Scientist: The target is the glycerophosphoryl diester phosphodiesterase family protein from Leptospira interrogans: MKTSALFSLTYFQGAMMKLGFGNGTRQDALQKTLEVKADIISPYFLYVTKEFVQKIHSHKISVIPWTVNDVEDMKKLIDAGIDGIISDYPDRLAHIIKN

The starting minibinder is: RRETLPPVAYFYRRNGPTPYIATAERDDDGRVRLRLEADGRTRYYPLDENGEFDAPPDLPAPIQVAIEVVRRRLAAQ

The predicted pose of the binder on its target:
């Protein structure tokens, strides 16, 4: 139950990033994820960079941003190395992945 | 016919290339269900009376995350 029980915290951290709290928002999200030993972080997608993904992956944590509806944003995030995408348009995402 | 529910799509890569896709949809009776596309198969899990999807507890962790996101978005409507 570790991952499922900890999802709410990582989703909440993503909401905090969307609200723009502090210059260390990315560092705060990582620190909190490590403190609760979560396997996944679900950040707001505009805060996700290739460097952020590499940092999170160095801790063996998956990155699953939300809510990514624009196809070009999906492509950029996949190129950045994310592990999944939460989207309102699953057909758009499926089309990108299967083609 | 699909409803206007906000679907949630989830893509997961692990030791293989096969993605996992989880979405919410309404069935023909208007009931909400989780549609899980994984490993070349499609499975459906109904929404129970407590507002939880009746899905196996041993699903991969990223899928459990996607399920919880769908549940929270439905509860916020």
């Amino acid at each position: 139950m570790k991952t499922s029980a900890l999802f709410s915290l990582t989703y909440f951290q993503g909401a905090m990033m969307k609200l723009g709290f502090g210059n260390g928002t990315r560092q705060d999200a990582l620190q909190k994820t490590l403190e609760v030993k979560a396997d996944i972080i679900s950040p707001y997608f505009l805060y996700v960079t290739k460097e952020f993904v590499q940092k999170i992956h160095s801790h063996k944590i998956s990155v699953i941003p939300w809510t990514v509806n624009d196809v070009e944003d999906m492509k950029k995030l996949i190129d950045a190395g994310i592990d999944g995408i939460i989207s309102d348009y699953p057909d758009r995402l499926a089309h990108i992945i299967k083609n | 016919r699909r409803e206007t529910l906000p679907p949630v799509a989830y893509f997961y890569r692990r030791n293989g290339p096969t993605p996992y896709i989880a979405t919410a949809e309404r069935d023909d009776d208007g009931r909400v269900r989780l549609r899980l596309e994984a490993d070349g198969r499609t499975r459906y899990y109904p929404l129970d009376e407590n507002g939880e999807f009746d899905a196996p507890p041993d699903l991969p962790a990223p899928i459990q995350v996607a399920i919880e996101v769908v549940r929270r978005r439905l509860a916020a409507q």

Colleague: However plausible they seem, all the structures and binding effects here are computed, not measured.

Scientist: If the binder carried the loop mutation P7Q, would it beat the starting design?

Colleague: Probably not; they are predicted to be even. Glutamine frees a backbone that proline constrains, but neither version settles reliably on the target. The start remains the parent, meaning the best design so far.

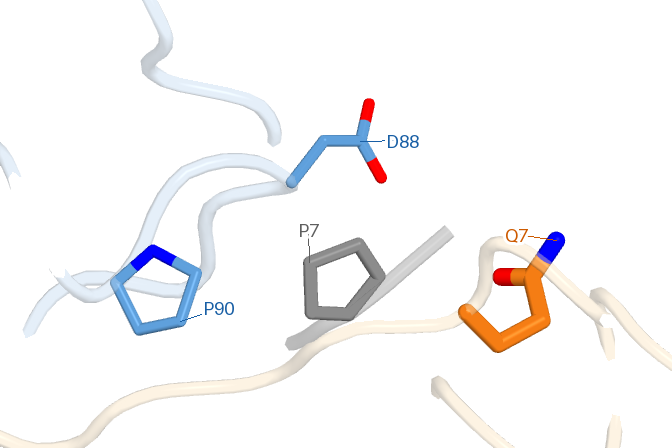
Binder mutation P7Q with target D88 and P90, showing the old side chain in gray, the new in orange and target residues in blue. Each close-up shows one of several predicted models, with close polar atoms joined by dashes; the text counts only contacts that most of the models share.

Scientist: Is the binder improved by E68A, in its helix?

Colleague: It appears not; predicted binding is about the same. Alanine removes a negative charge and suits a helix, but the binder's placement stays uncertain.

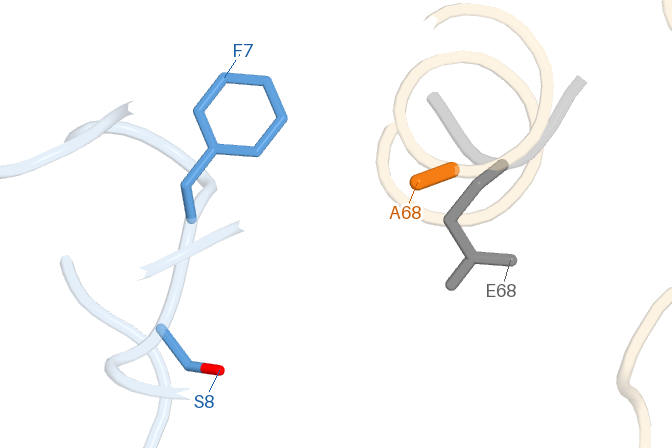
Binder mutation E68A with target F7 and S8.

Scientist: How does binding shift, if at all, with R73K in the same helix?

Colleague: It isn't expected to shift. Lysine keeps the positive charge, and there is still no dependable pose to interpret.

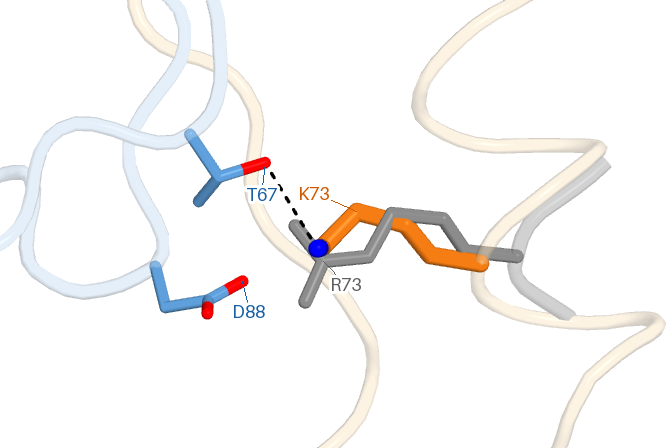
Binder mutation R73K with target T67 and D88.

Scientist: In what direction, if any, would P7V, Y10L in the first strand, and R73Y together move binding?

Colleague: In the predictions, it stays put. The surface becomes more hydrophobic without finding a definite site, so these ties say little about what a docked binder needs.

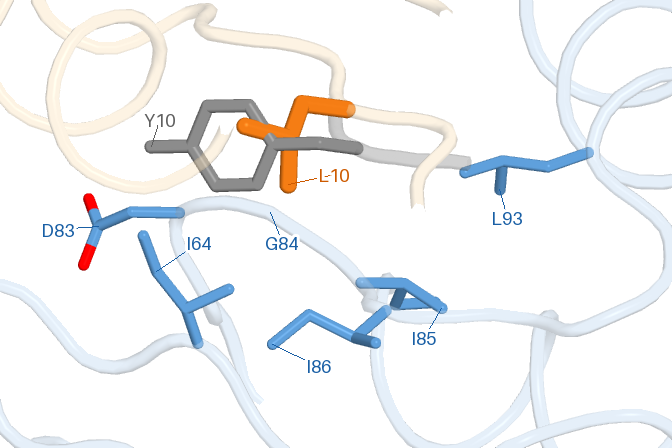
Binder mutation Y10L with target I64, I85, I86 and L93.

Scientist: Is binding worse or better with the loop mutations P17N, P19L and A61Q?

Colleague: Better, by prediction, and a credible pose appears. Binder N17 rests against target I97 and binder L19 against target L93, both on a helix, while binder Q61 meets target D39 and I40. Removing the prolines may let the loop fit that hydrophobic helix, though no mutation can take sole credit. This becomes the parent.

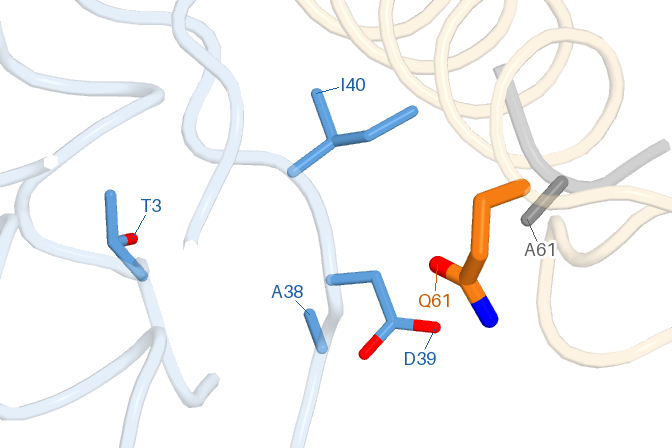
Binder mutation A61Q with target T3, A38, D39 and I40.

Scientist: Do F11Y, in the first strand, N17Y and L19E make a better or a worse binder?

Colleague: A worse one, as modelled, with no reliable pose. In the parent, F11 forms a backbone hydrogen bond with target I85 and nestles against G84, I85, L93 and I97. A hydroxyl there, or a charge replacing binder L19, could be costly in such nonpolar surroundings. Tyrosine might also crowd target I97, but this step can't separate the effects.

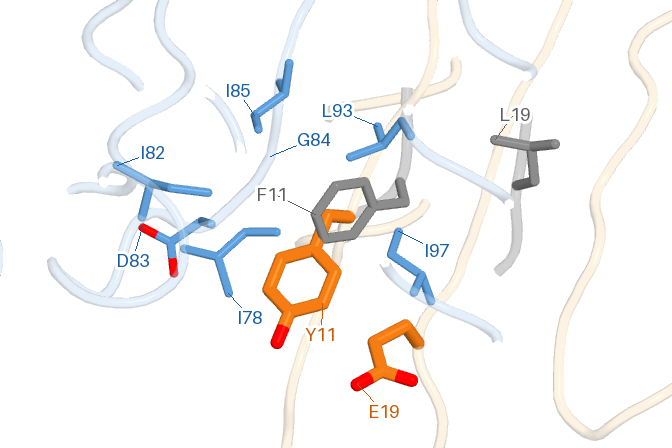
Binder mutations F11Y and L19E with target I78, I85, L93 and I97.

Scientist: Supposing the helix mutation Q64N were built, would it beat the parent?

Colleague: Most likely yes, the predictions say, and it carries forward. Neither amide touches the target consistently at this stage, but binder Y12 gains contact with target I40. The shorter side chain may help indirectly, by letting the binder seat differently.

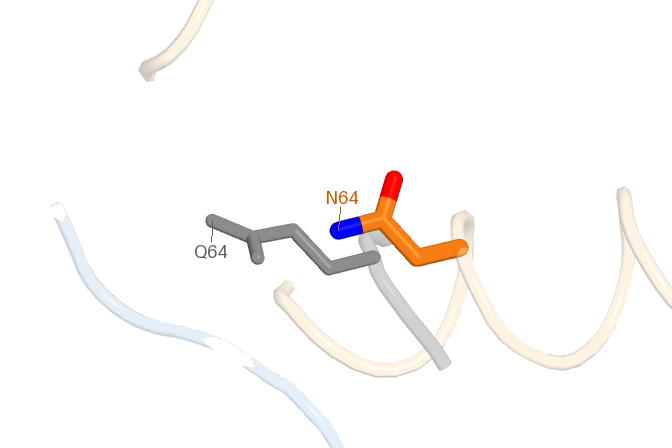
Binder mutation Q64N, with no target residue near enough to draw.

Scientist: Is the binder improved by Y10N and F11L in the first strand, plus Q61M in a loop?

Colleague: It appears not; predicted binding worsens. Binder N10 still touches target I86. Binder L11 keeps the backbone bond and reaches target L93 and I97, but no longer lies against G84 and I85. Methionine keeps target I40 while giving up Q61's hydrogen bond to the target's K2 backbone. Binder Y12 also loses target I40 and S62. The fit seems looser in several places, so the parent stays.

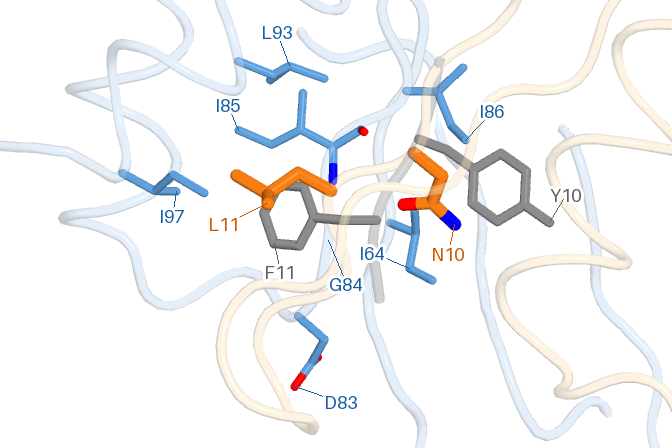
Binder mutations F11L and Y10N with target G84, I85, I86, L93 and I97.

Scientist: How does binding shift with Y12Q in that strand and the loop mutations L19W and P62T?

Colleague: Downward, in the model. Binder Y12 lies against target I40, S62, I64 and D83, hydrogen bonding to S62; glutamine has only a backbone bond to D83. Tryptophan trades target L93 and A94 for I78, keeping I97, and threonine touches target I64 as proline does.

The pose moves too. Binder Y10 leaves target I86 for L93 and a backbone bond with I85, binder V8 replaces A9 against target P90, and A9 loses its backbone bond to target S87. That suggests the strand pairing has slipped, perhaps from losing one ring and adding another elsewhere.

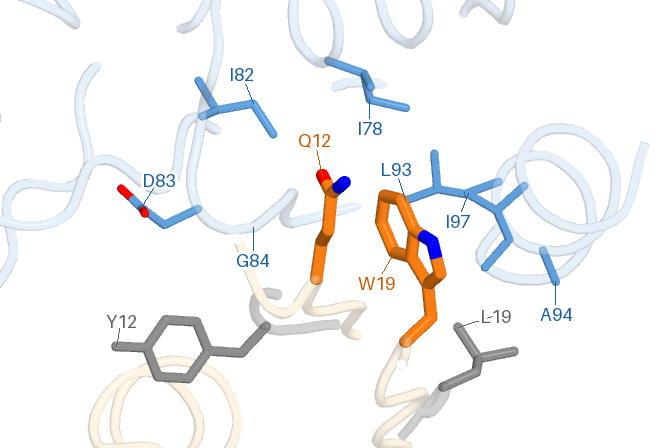
Binder mutations Y12Q and L19W with target I78, D83, L93, A94 and I97.

Scientist: Which way, if any, would F11N alone move binding?

Colleague: Sharply downward, by prediction, and the pose becomes unreliable. A small polar amide presumably can't replace the ring against target I85, L93 and I97. Tyrosine and leucine also appear here in weaker designs, but this step isolates the position.

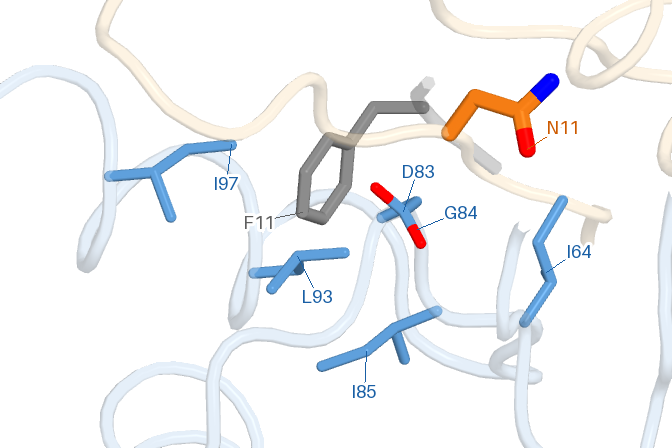
Binder mutation F11N with target G84, I85, L93 and I97.

Scientist: Is binding worse or better with V65G, in the helix?

Colleague: It is predicted to be worse. Valine sits against target W66 and I86, whereas glycine only grazes S4 and I86. Removing the side chain probably leaves a hydrophobic gap, and glycine may loosen the helix.

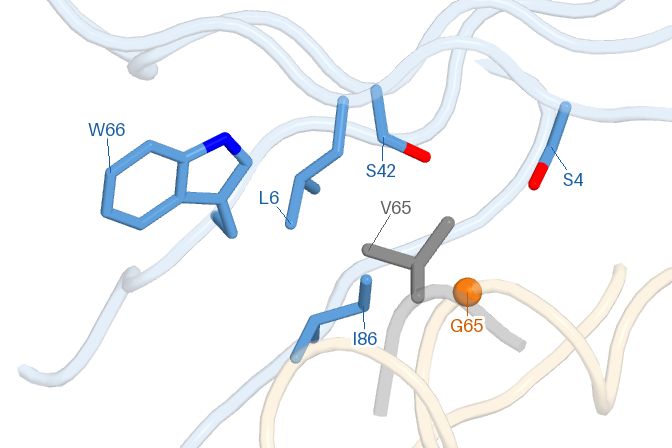
Binder mutation V65G with target S4, W66 and I86.

Scientist: Does V8N, in the first strand, make a better or a worse binder?

Colleague: A much worse one, as computed, without a trustworthy pose. Valine merely brushes target I86, S87 and D88, so contacts hardly explain it. Its branched side chain favors strands and may hold this one in shape for pairing.

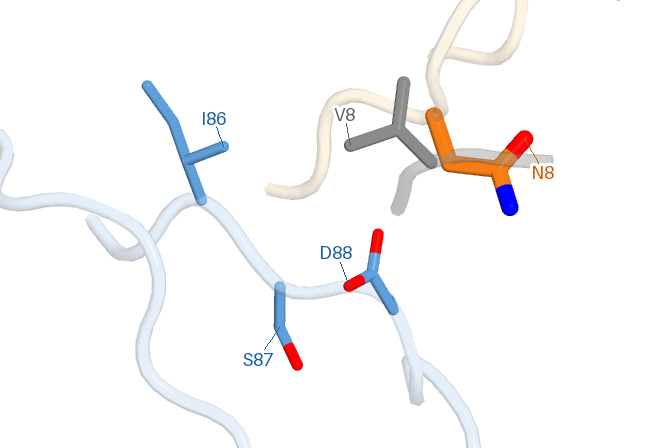
Binder mutation V8N with target I86, S87 and D88.

Scientist: Would a variant with N17L and Q61A in the loops and R73E in the helix beat the parent?

Colleague: Probably not; it is predicted to fall far short, with no settled pose. In the parent, N17 touches target I97, Q61 touches target K2 and I40 and bonds to the K2 backbone, and R73 forms a salt bridge with target D88. Glutamate would put like charges together, a plausible cause, though the loop mutations may contribute.

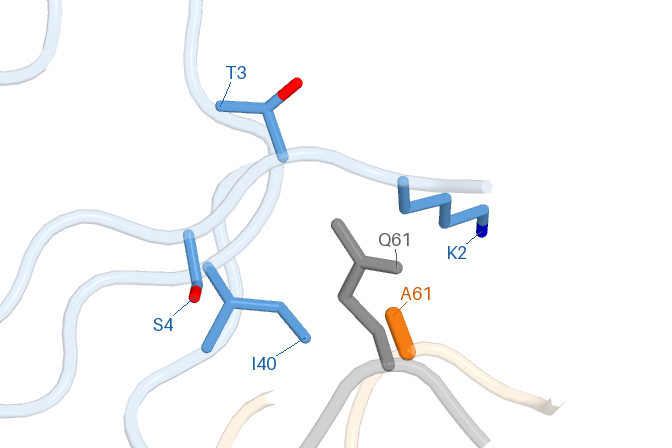
Binder mutation Q61A with target K2, T3, S4 and I40.

Scientist: Is the binder improved by I21T in the second strand, with V69I and V70L in the helix?

Colleague: It appears so in the predictions, making this the parent. Threonine touches target P90 more lightly than isoleucine. Binder I69 skims target T67, as valine does, and now I86 too, while position 70 makes no lasting contact either way. Such faint changes don't explain the gain; better helix stability or internal packing is possible.

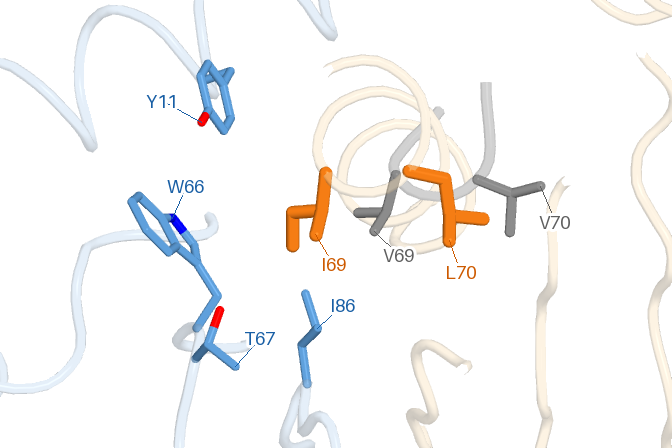
Binder mutations V69I and V70L with target Y11, W66, T67 and I86.

Scientist: How does binding shift with R73F by itself?

Colleague: It drops steeply in the model, and the placement turns uncertain. Phenylalanine can't form the salt bridge to target D88, so that pairing probably matters. The earlier ties with lysine and tyrosine involve a binder with no reliable pose to lose.

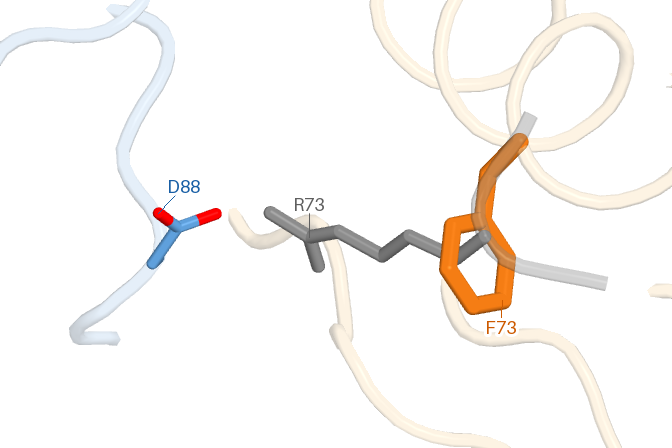
Binder mutation R73F, laid onto the parent's pose, with target D88.

Scientist: In what direction, if any, would the loop mutation L19I move binding?

Colleague: Upward, by prediction, so it is kept. Isoleucine retains target L93, A94 and I97 but releases P90. Binder P7 also leaves target P90, and binder Q61 leaves target I40. Added contact therefore isn't the explanation; isoleucine's branching may suit the loop or the helix surface better.

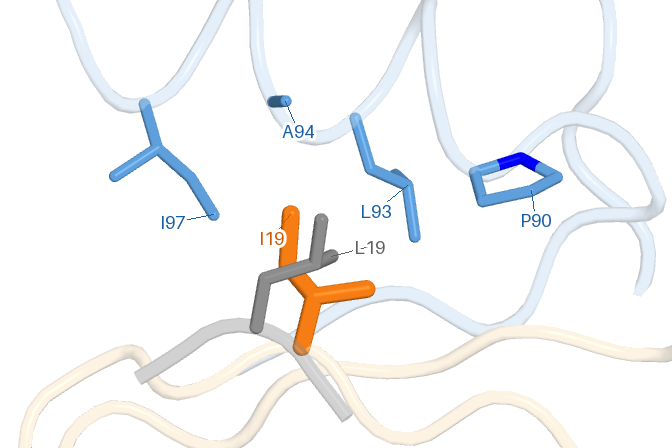
Binder mutation L19I with target P90, L93, A94 and I97.

Scientist: Is binding worse or better with R72L, in the helix?

Colleague: Far worse, as predicted. Both side chains lie against target Y11, so the contacts alone don't show why. Arginine can set its flat, positive tip against an aromatic ring, an attraction leucine would lack. The parent stays.

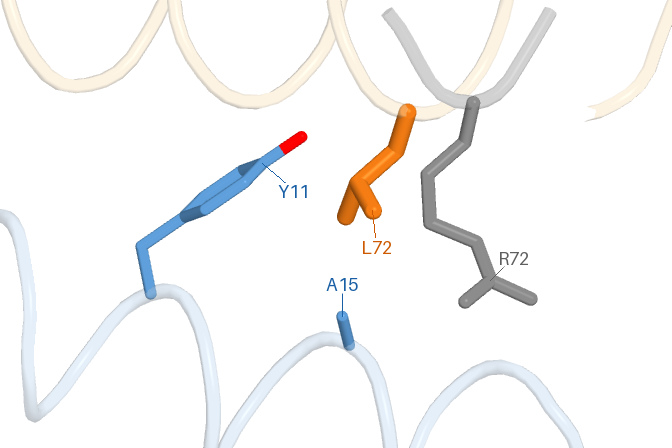
Binder mutation R72L with target Y11 and A15.

Scientist: Which design comes out best overall?

Colleague: The L19I variant, predicted to bind far better than the start, with a confidently modelled interface. Relative to the start it carries P17N, P19I, I21T, A61Q, Q64N, V69I and V70L: RRETLPPVAYFYRRNGNTIYTATAERDDDGRVRLRLEADGRTRYYPLDENGEFDAPPDLPQPINVAIEILRRRLAAQ

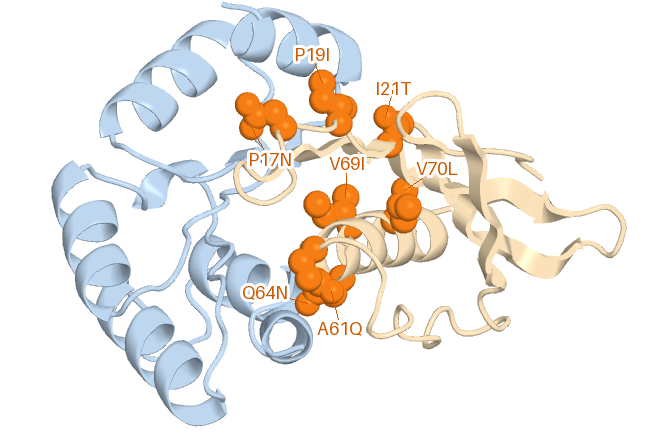
The final complex, with the target in pale blue, the binder in pale orange and side chains that differ from the start as orange spheres.

Scientist: What does this target want from a binder?

Colleague: The predictions favor a strand paired with its own, through backbone bonds from binder A9, F11 and R13 to target S87, I85 and D83. They favor valine at binder position 8, phenylalanine at 11 against target I85, L93 and I97, and, less certainly, tyrosine at 12 bonding to target S62. The following loop does best with N17 and a branched hydrophobic residue at 19, preferably isoleucine, against the target's L93, A94 and I97.

Along the binder's helix, they favor N64, which in the final model hydrogen bonds to the target's L6 backbone, and hydrophobic V65, now against target S42 and I86. Arginines are preferred at 72, beside target Y11, and at 73, opposite target D88.

They disfavor asparagine at 8 or 11, glycine at 65, and hydrophobic replacements for those arginines. Prolines at 17 and 19, a charged or bulky residue at 19, and an acid at 73 also look unwise, though that evidence comes only from combined mutations.